User: Which surface of the target does this minibinder cover? The target is a ribosomal RNA adenine methylase transferase N-terminal domain-containing protein from Sphingosinicellaceae.

Target sequence: MTVQRGRPRLLFARNFFANPRGVGSVIPSSRRLTQRMMAAVDWTTARTIVEYGPGTGVVTRAVLARMAPEARLFAFETNSEFVAYLQRSIADPRLTVIDGSAETVAAVLAAAGLASCDAAVSSLPFSIMPTRVRLRIVAATAAVLVPGAPFVGYQYSTRWVRELRRAFDHVTVRFEPRNWPPAFVFVARREG

Starting binder: GLEDLTKEEFTKLYKDTSDEFNDHHEEMSDEEFDAVLGALKEFIISMVQNFTLEEYAEVVKQL

Co-folded model of the target and the binder:
């Protein structure tokens, strides 16, 4: 007899998607995660920022609210509907939405005449991405970040921490127990 | 394990473990770090498998 251990998880997932407000009413909004992520960046010096997996732009708007007037934000999104939504809903000339994988970050920056970025901010679901894609994004990010600049993001597991520590010299992790699901916030930096 | 705890015991242990990680993880040995991370993952798995959203909301209120 197969144990029905998956039923509560299936019921949870279905109720969550059927009632998007239900989770929001009991779990603090992504505001706490966003605030932790934003705190990793020195907004007084950052001028070229990349964002991975913006979705509907919650983190995107937080970055734009903190960026200098002369700074640029390149947001990489593979879902064309989110690309179109972001382009339609955010009228900020500092924002360039890239319909493509974060794997292309170096090529995109080079095409814009830029060799590096001052911060990378990620909402990508690294824990469920194919390992090859995750490793390519991590390596590409390490290659374009100015030494000392942060690669910051959140995940729901810690498996990727070892991968980050192989690519970056300093990785800190903080746990946010009030987010649903609870999440780990990472900040990774390279030395010069 | 965690399935043997009352909700109150679970919440306190979860809070204490979360605080210990955030306050001290940079000072932990590799063994302590792995153990605390493992505990946090077990709390997450337990809540996903066994808690209603309302029960999780009660945990969050006490954090």
């Amino acid at each position: 007899m197969t144990v029905q251990r998956g039923r509560p998880r299936l019921l949870f997932a279905r109720n969550f998607f059927a009632n998007p407000r239900g989770v929001g009413s009991v779990i603090p909004s992504s505001r706490r995660l966003t605030q932790r992520m934003m705190a990793a960046v020195d907004w007084t010096t950052a001028r070229t920022i990349v964002e991975y997996g913006p979705g509907t732009g919650v983190v995107t708007r937080a970055v734009l609210a903190r960026m200098a007037p002369e700074a640029r934000l390149f947001a990489f999104e593979t879902n064309s509907e989110f690309v179109a939504y972001l382009q339609r809903s955010i009228a900020d000339p500092r924002l360039t939405v890239i319909d493509g994988s974060a794997e292309t970050v170096a090529a995109v920056l080079a095409a814009a005449g830029l060799a590096s970025c001052d911060a990378a901010v990620s909402s990508l679901p690294f824990s469920i991405m194919p390992t090859r894609v995750r490793l390519r994004i991590v390596a590409a990010t390490a290659a374009v970040l100015v030494p000392g600049a942060p690669f910051v993001g959140y995940q729901y597991s810690t498996r990727w921490v070892r991968e980050l520590r192989r690519a970056f010299d300093h990785v800190t992790v903080r746990f946010e127990p009030r987010n649903w699901p609870p999440a780990f916030v990472f900040v990774a930096r390279r030395e010069g | 394990g965690l399935e043997d705890l009352t909700k109150e015991e679970f919440t306190k242990l979860y809070k204490d473990t979360s605080d210990e990680f955030n306050d001290h993880h940079e000072e932990m040995s590799d063994e302590e770090f792995d153990a605390v991370l493992g505990a946090l993952k077990e709390f997450i798995i337990s809540m996903v498998q066994n808690f209603t959203l309302e029960e999780y909301a009660e945990v969050v209120k006490q954090l």

Advisor: It covers a largely hydrophobic patch of strands and loops, including target F175, F184 and the loop from P177 to P182. The binder has 63 residues in three helices. Helix 1 lies along the strand bearing F175, helix 2 rests against the aromatic side chains, and helix 3 meets the loop. All structures and binding effects here are computed, not measured. Each trial is compared with the reference, the best design up to that point.

User: Trial 1 is F21I, in helix 1. How does it fare?

Advisor: It ranks worse. Binder F21 lies against target V173, R174 and F175, and the isoleucine variant cannot be placed reliably. A smaller, branched side chain probably cannot cover the strand as the flat ring does.

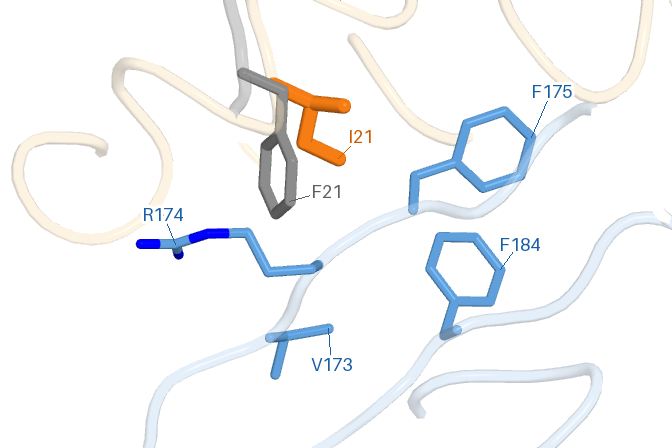
Binder F21I beside target V173, R174, F175 and F184, with the old side chain gray, the new one orange and target residues blue. Throughout, dashed lines are the polar contacts of just the one model drawn; the text counts only contacts that most of the models share.

User: What about L37P, in helix 2?

Advisor: It ranks about the same and is not kept. Binder L37 touches target T158 and F184, while proline retains only T158. The binder shifts and brings its F33 against T158, which may compensate.

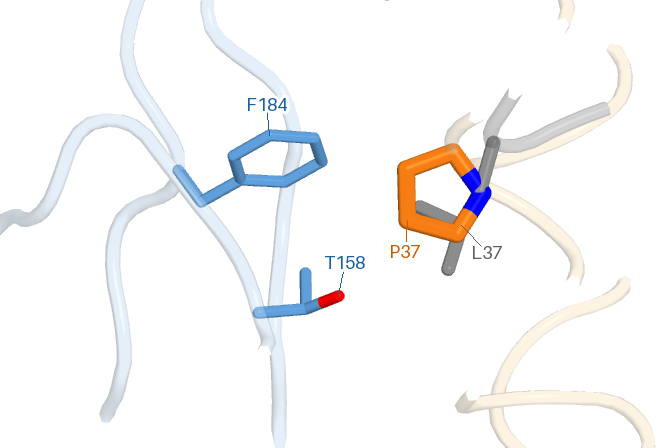
L37P near target T158 and F184, with the old binder overlaid on the new pose.

User: Trial 3 combines N22D in helix 1 with L40P in helix 2. What happens?

Advisor: The pair is disfavored by the calculation. Binder N22 contacts target R174 and F175 and hydrogen-bonds to the F175 backbone, while binder L40 sits against F175 and F184. The variant has no dependable pose. Aspartate lacks the amide's hydrogen-bond donor and proline can distort a helix, so either could be responsible.

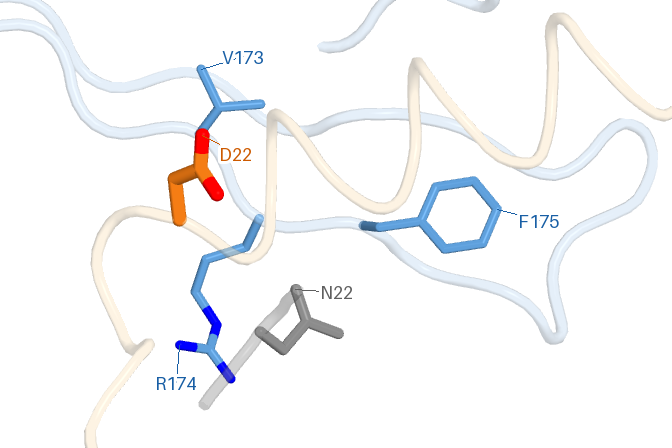
N22D near target V173, R174 and F175, with the variant overlaid on the earlier pose.

User: And E26Q, in helix 1?

Advisor: It comes out level, so the reference stays. Both side chains only graze target T172, which suggests that this peripheral charge matters little.

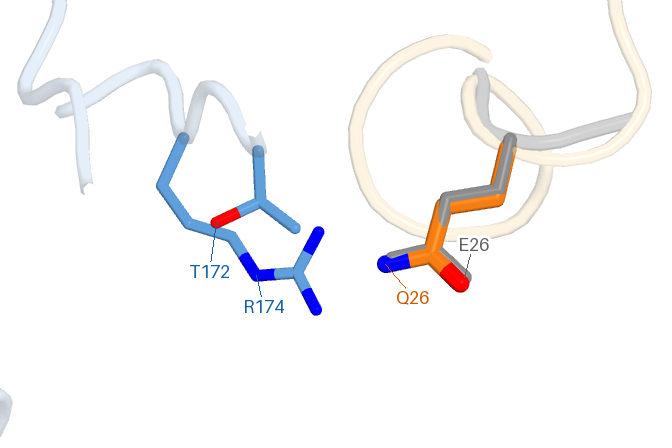
E26Q near target T172 and R174, with the old binder overlaid on the new pose.

User: What does I44N do in helix 2?

Advisor: It comes out behind in the prediction. Binder I44 nestles against target F175 and P182, and with asparagine the binder's placement becomes uncertain. Burying a polar amide between those nonpolar rings is probably costly.

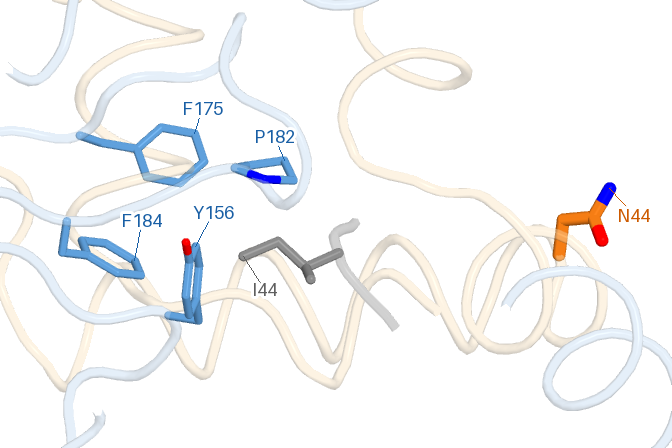
I44N near target Y156, F175, P182 and F184, with the variant overlaid on the earlier pose.

User: Trial 6 pairs L40M with K41H, both in helix 2. How do they rank?

Advisor: They roughly tie with the reference, and neither is kept. Methionine, also hydrophobic, preserves leucine's contacts with target F175 and F184. Histidine reaches target S157, whereas lysine has no stable partner. The pose shifts and binder I44 meets F184, but the added contacts bring no clear benefit.

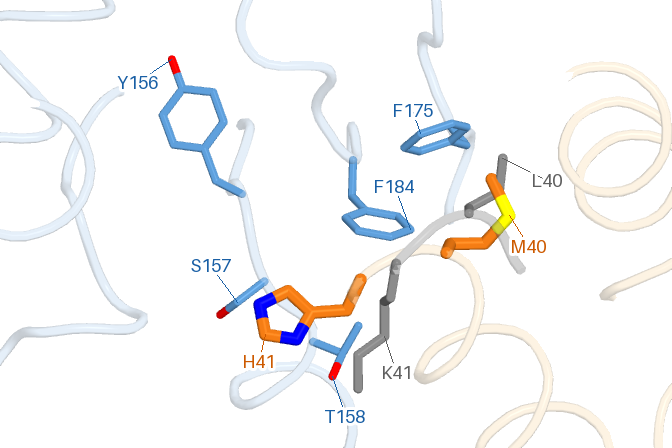
L40M and K41H with target Y156, S157, T158, F175 and F184.

User: What about N22Y in helix 1 with Y56M in helix 3?

Advisor: This variant ranks worse and cannot be positioned with confidence. It replaces the amide that bonds to the target F175 backbone. It also removes binder Y56, which touches target I27, W180 and P182 and hydrogen-bonds to the backbone of P177 and N179. The effects of the two substitutions cannot be separated.

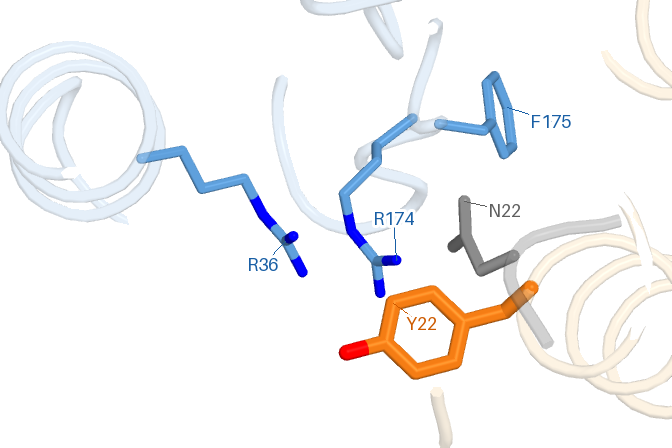
N22Y with target R36, R174 and F175, with the variant overlaid on the earlier pose.

User: How does L63P fare, at the binder's C-terminus?

Advisor: The calculation disfavors it. Binder L63 leans on target P177 and R178, and no reliable pose emerges with proline. Its short, constrained ring may be unable to reach the loop in the same way.

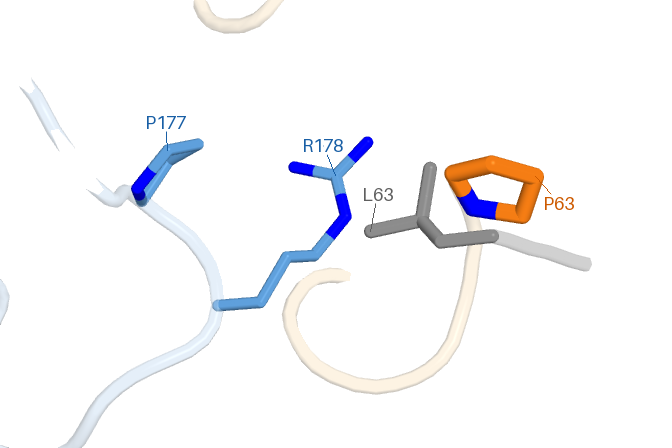
L63P beside target P177 and R178.

User: Trial 9 is K41E, in helix 2. What is the result?

Advisor: It ranks far better and becomes the reference. Where lysine has no lasting contact, glutamate lies against target S157 and hydrogen-bonds to T158. As the pose shifts, binder I44 gains target F184 and binder N22 loses its packing with target R174. Histidine also reaches S157 in trial 6, alongside L40M, without a gain, so the hydrogen bond or the negative charge is the likelier cause.

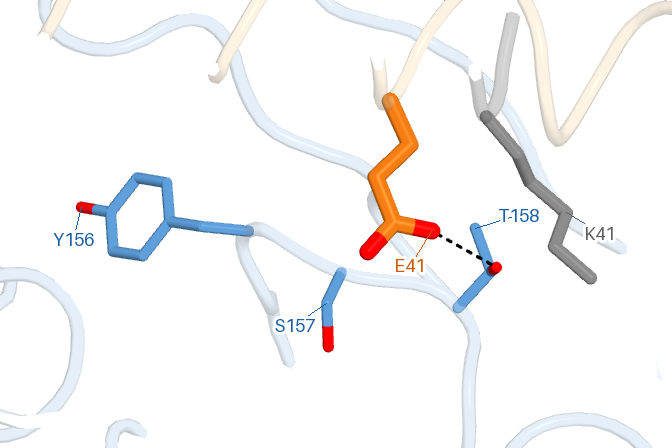
K41E beside target Y156, S157 and T158.

User: What does Y56F do, in helix 3?

Advisor: It comes out ahead and is carried forward with K41E. Tyrosine's hydrogen bonds to the backbone of target P177 and N179 disappear, but the ring stays against N179, W180 and P182 and adds R178. This loop seems to reward aromatic packing more than a hydroxyl.

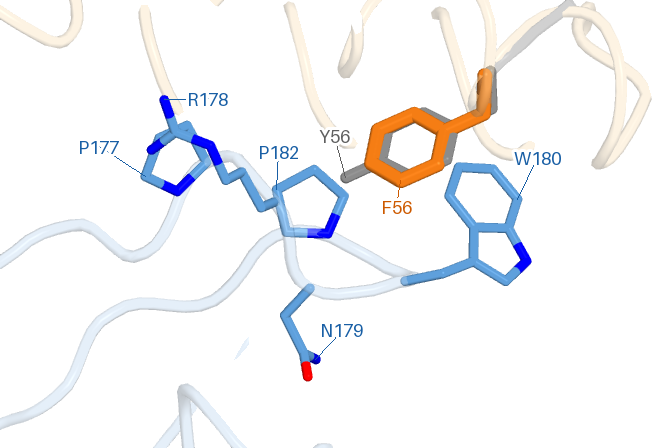
Y56F with target P177, R178, N179, W180 and P182, with the old binder overlaid on the new pose.

User: And N50V in helix 2, together with L63E at the terminus?

Advisor: They rank far worse. Binder position 50 has no steady partner before or after. Position 63 trades packing against target P177 and R178, plus a backbone hydrogen bond to R178, for a salt bridge with that arginine. The binder moves, its E41 loses a bond to the target T158 backbone, and its V48 leaves target P181. Losing leucine's packing is a plausible cause, consistent with L63P, but N50V may contribute.

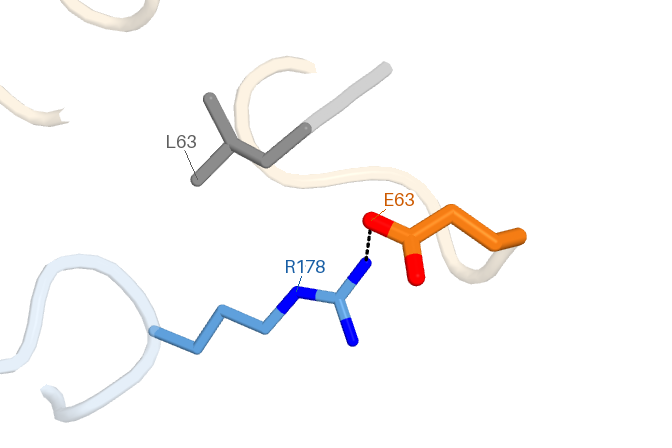
L63E beside target R178, with the old binder overlaid on the new pose.

User: Trial 12 is F51G, in the loop between helices 2 and 3. What happens?

Advisor: It falls far behind in the prediction. Neither residue contacts the target consistently, so direct contacts do not explain this. The pose shifts and binder V48 loses target W180. Phenylalanine may brace the binder's own fold, which flexible glycine could loosen.

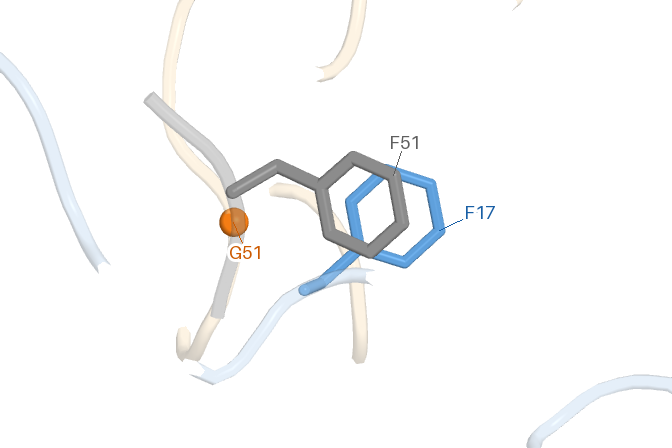
F51G with target F17, with the old binder overlaid on the new pose.

User: How about N50W, in helix 2?

Advisor: The ranking is essentially unchanged, and the reference stays. Unlike asparagine, tryptophan reaches target R5, G6 and R7. Binder Y14 gains target P182, while binder V48 loses target F12. The target's N-terminal segment may be too mobile for contact there to help.

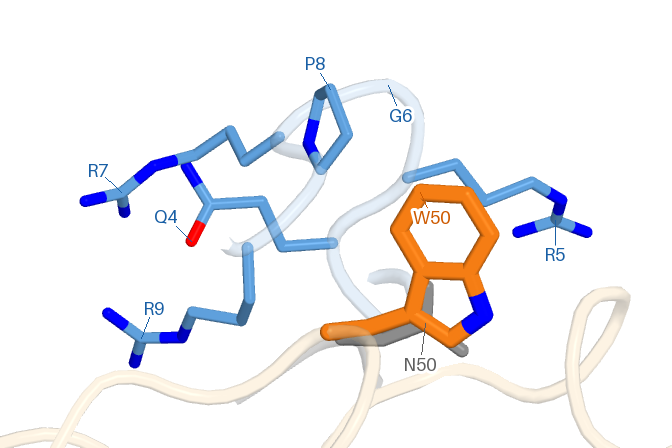
N50W beside target Q4, R5, G6, R7, P8 and R9.

User: Trial 14 combines L37G and S46Y, both in helix 2. How do they do?

Advisor: The pair is favored by the calculation, and both join the reference. Glycine only brushes target T158 and F184, which leucine covers, and position 46 has no steady target contact either way. Binder F21 now reaches T158 and F184, and binder F33 gains T158 while leaving target R165. Binder E41 loses its hydrogen bonds to T158. Removing leucine may make room for the rings, but neither substitution is tested alone.

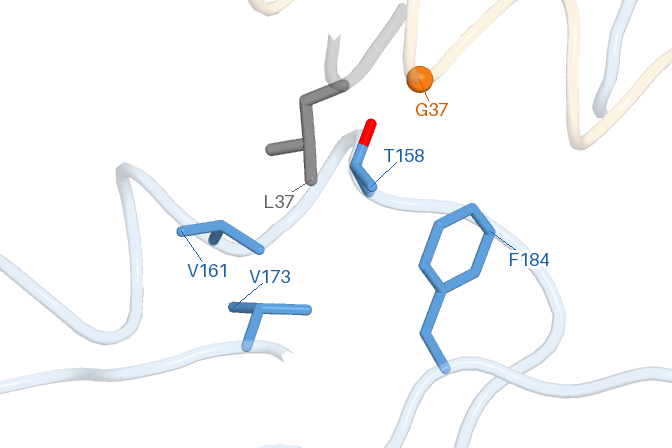
L37G with target T158, V161, V173 and F184.

User: What about I44T, in helix 2?

Advisor: It ranks about level and is not kept. Isoleucine touches target F12, Y156, F175 and P182, whereas threonine retains only P182. The pose shifts and binder S18 gains target P177. Threonine keeps a branched shape and a methyl group, perhaps explaining why it is tolerated while asparagine is not, though the two trials use different references.

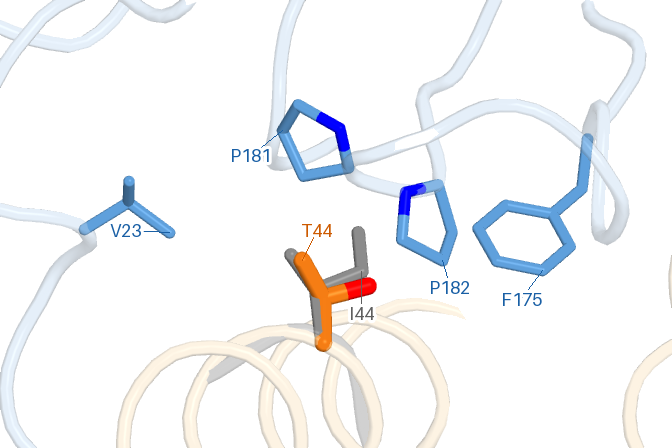
I44T with target V23, F175, P181 and P182, with the old binder overlaid on the new pose.

User: Which design ranks best overall?

Advisor: The one carrying L37G, K41E, S46Y and Y56F. It ranks far better than the start, and its interface is predicted with confidence.

Its sequence: GLEDLTKEEFTKLYKDTSDEFNDHHEEMSDEEFDAVGGALEEFIIYMVQNFTLEEFAEVVKQL

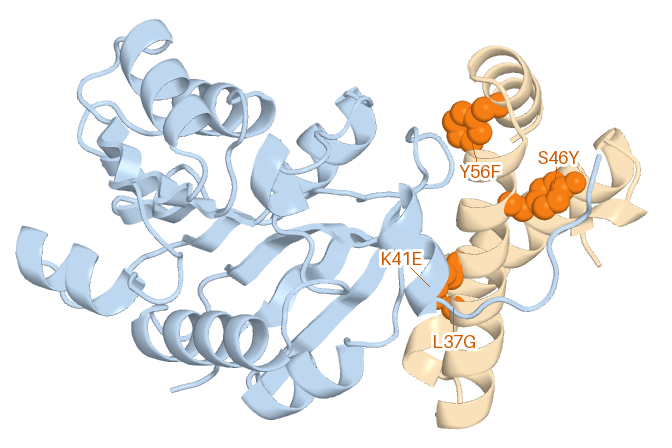
The whole final complex, with the target pale blue, the binder pale orange and side chains that differ from the start as orange spheres.

User: What does this target want from a binder?

Advisor: The predictions favor broad hydrophobic coverage with a few polar anchors. Along the target strand from V173 to F175, that means an aromatic ring at binder position 21, with binder Y14, N22 and H25 hydrogen-bonding to the target backbone at P177, F175 and V173, respectively. Nonpolar binder L40, I44, M47 and V48 cover target F175, F184, W180 and P182, while binder F56 and L63 hold the loop around target R178.

Glutamate is favored at binder position 41. In the best design it forms a salt bridge with target R9, as binder D34 does with target R162, so its hydrogen bond to T158 appears dispensable. Binder position 37 can be small, at least alongside Y46.

The predictions argue against isoleucine at binder position 21, asparagine at 44, proline at 63 and glycine at 51, even though F51 has no steady target contact. They also disfavor N22D with L40P, N22Y with Y56M, and N50V with L63E, though these are judged only as pairs.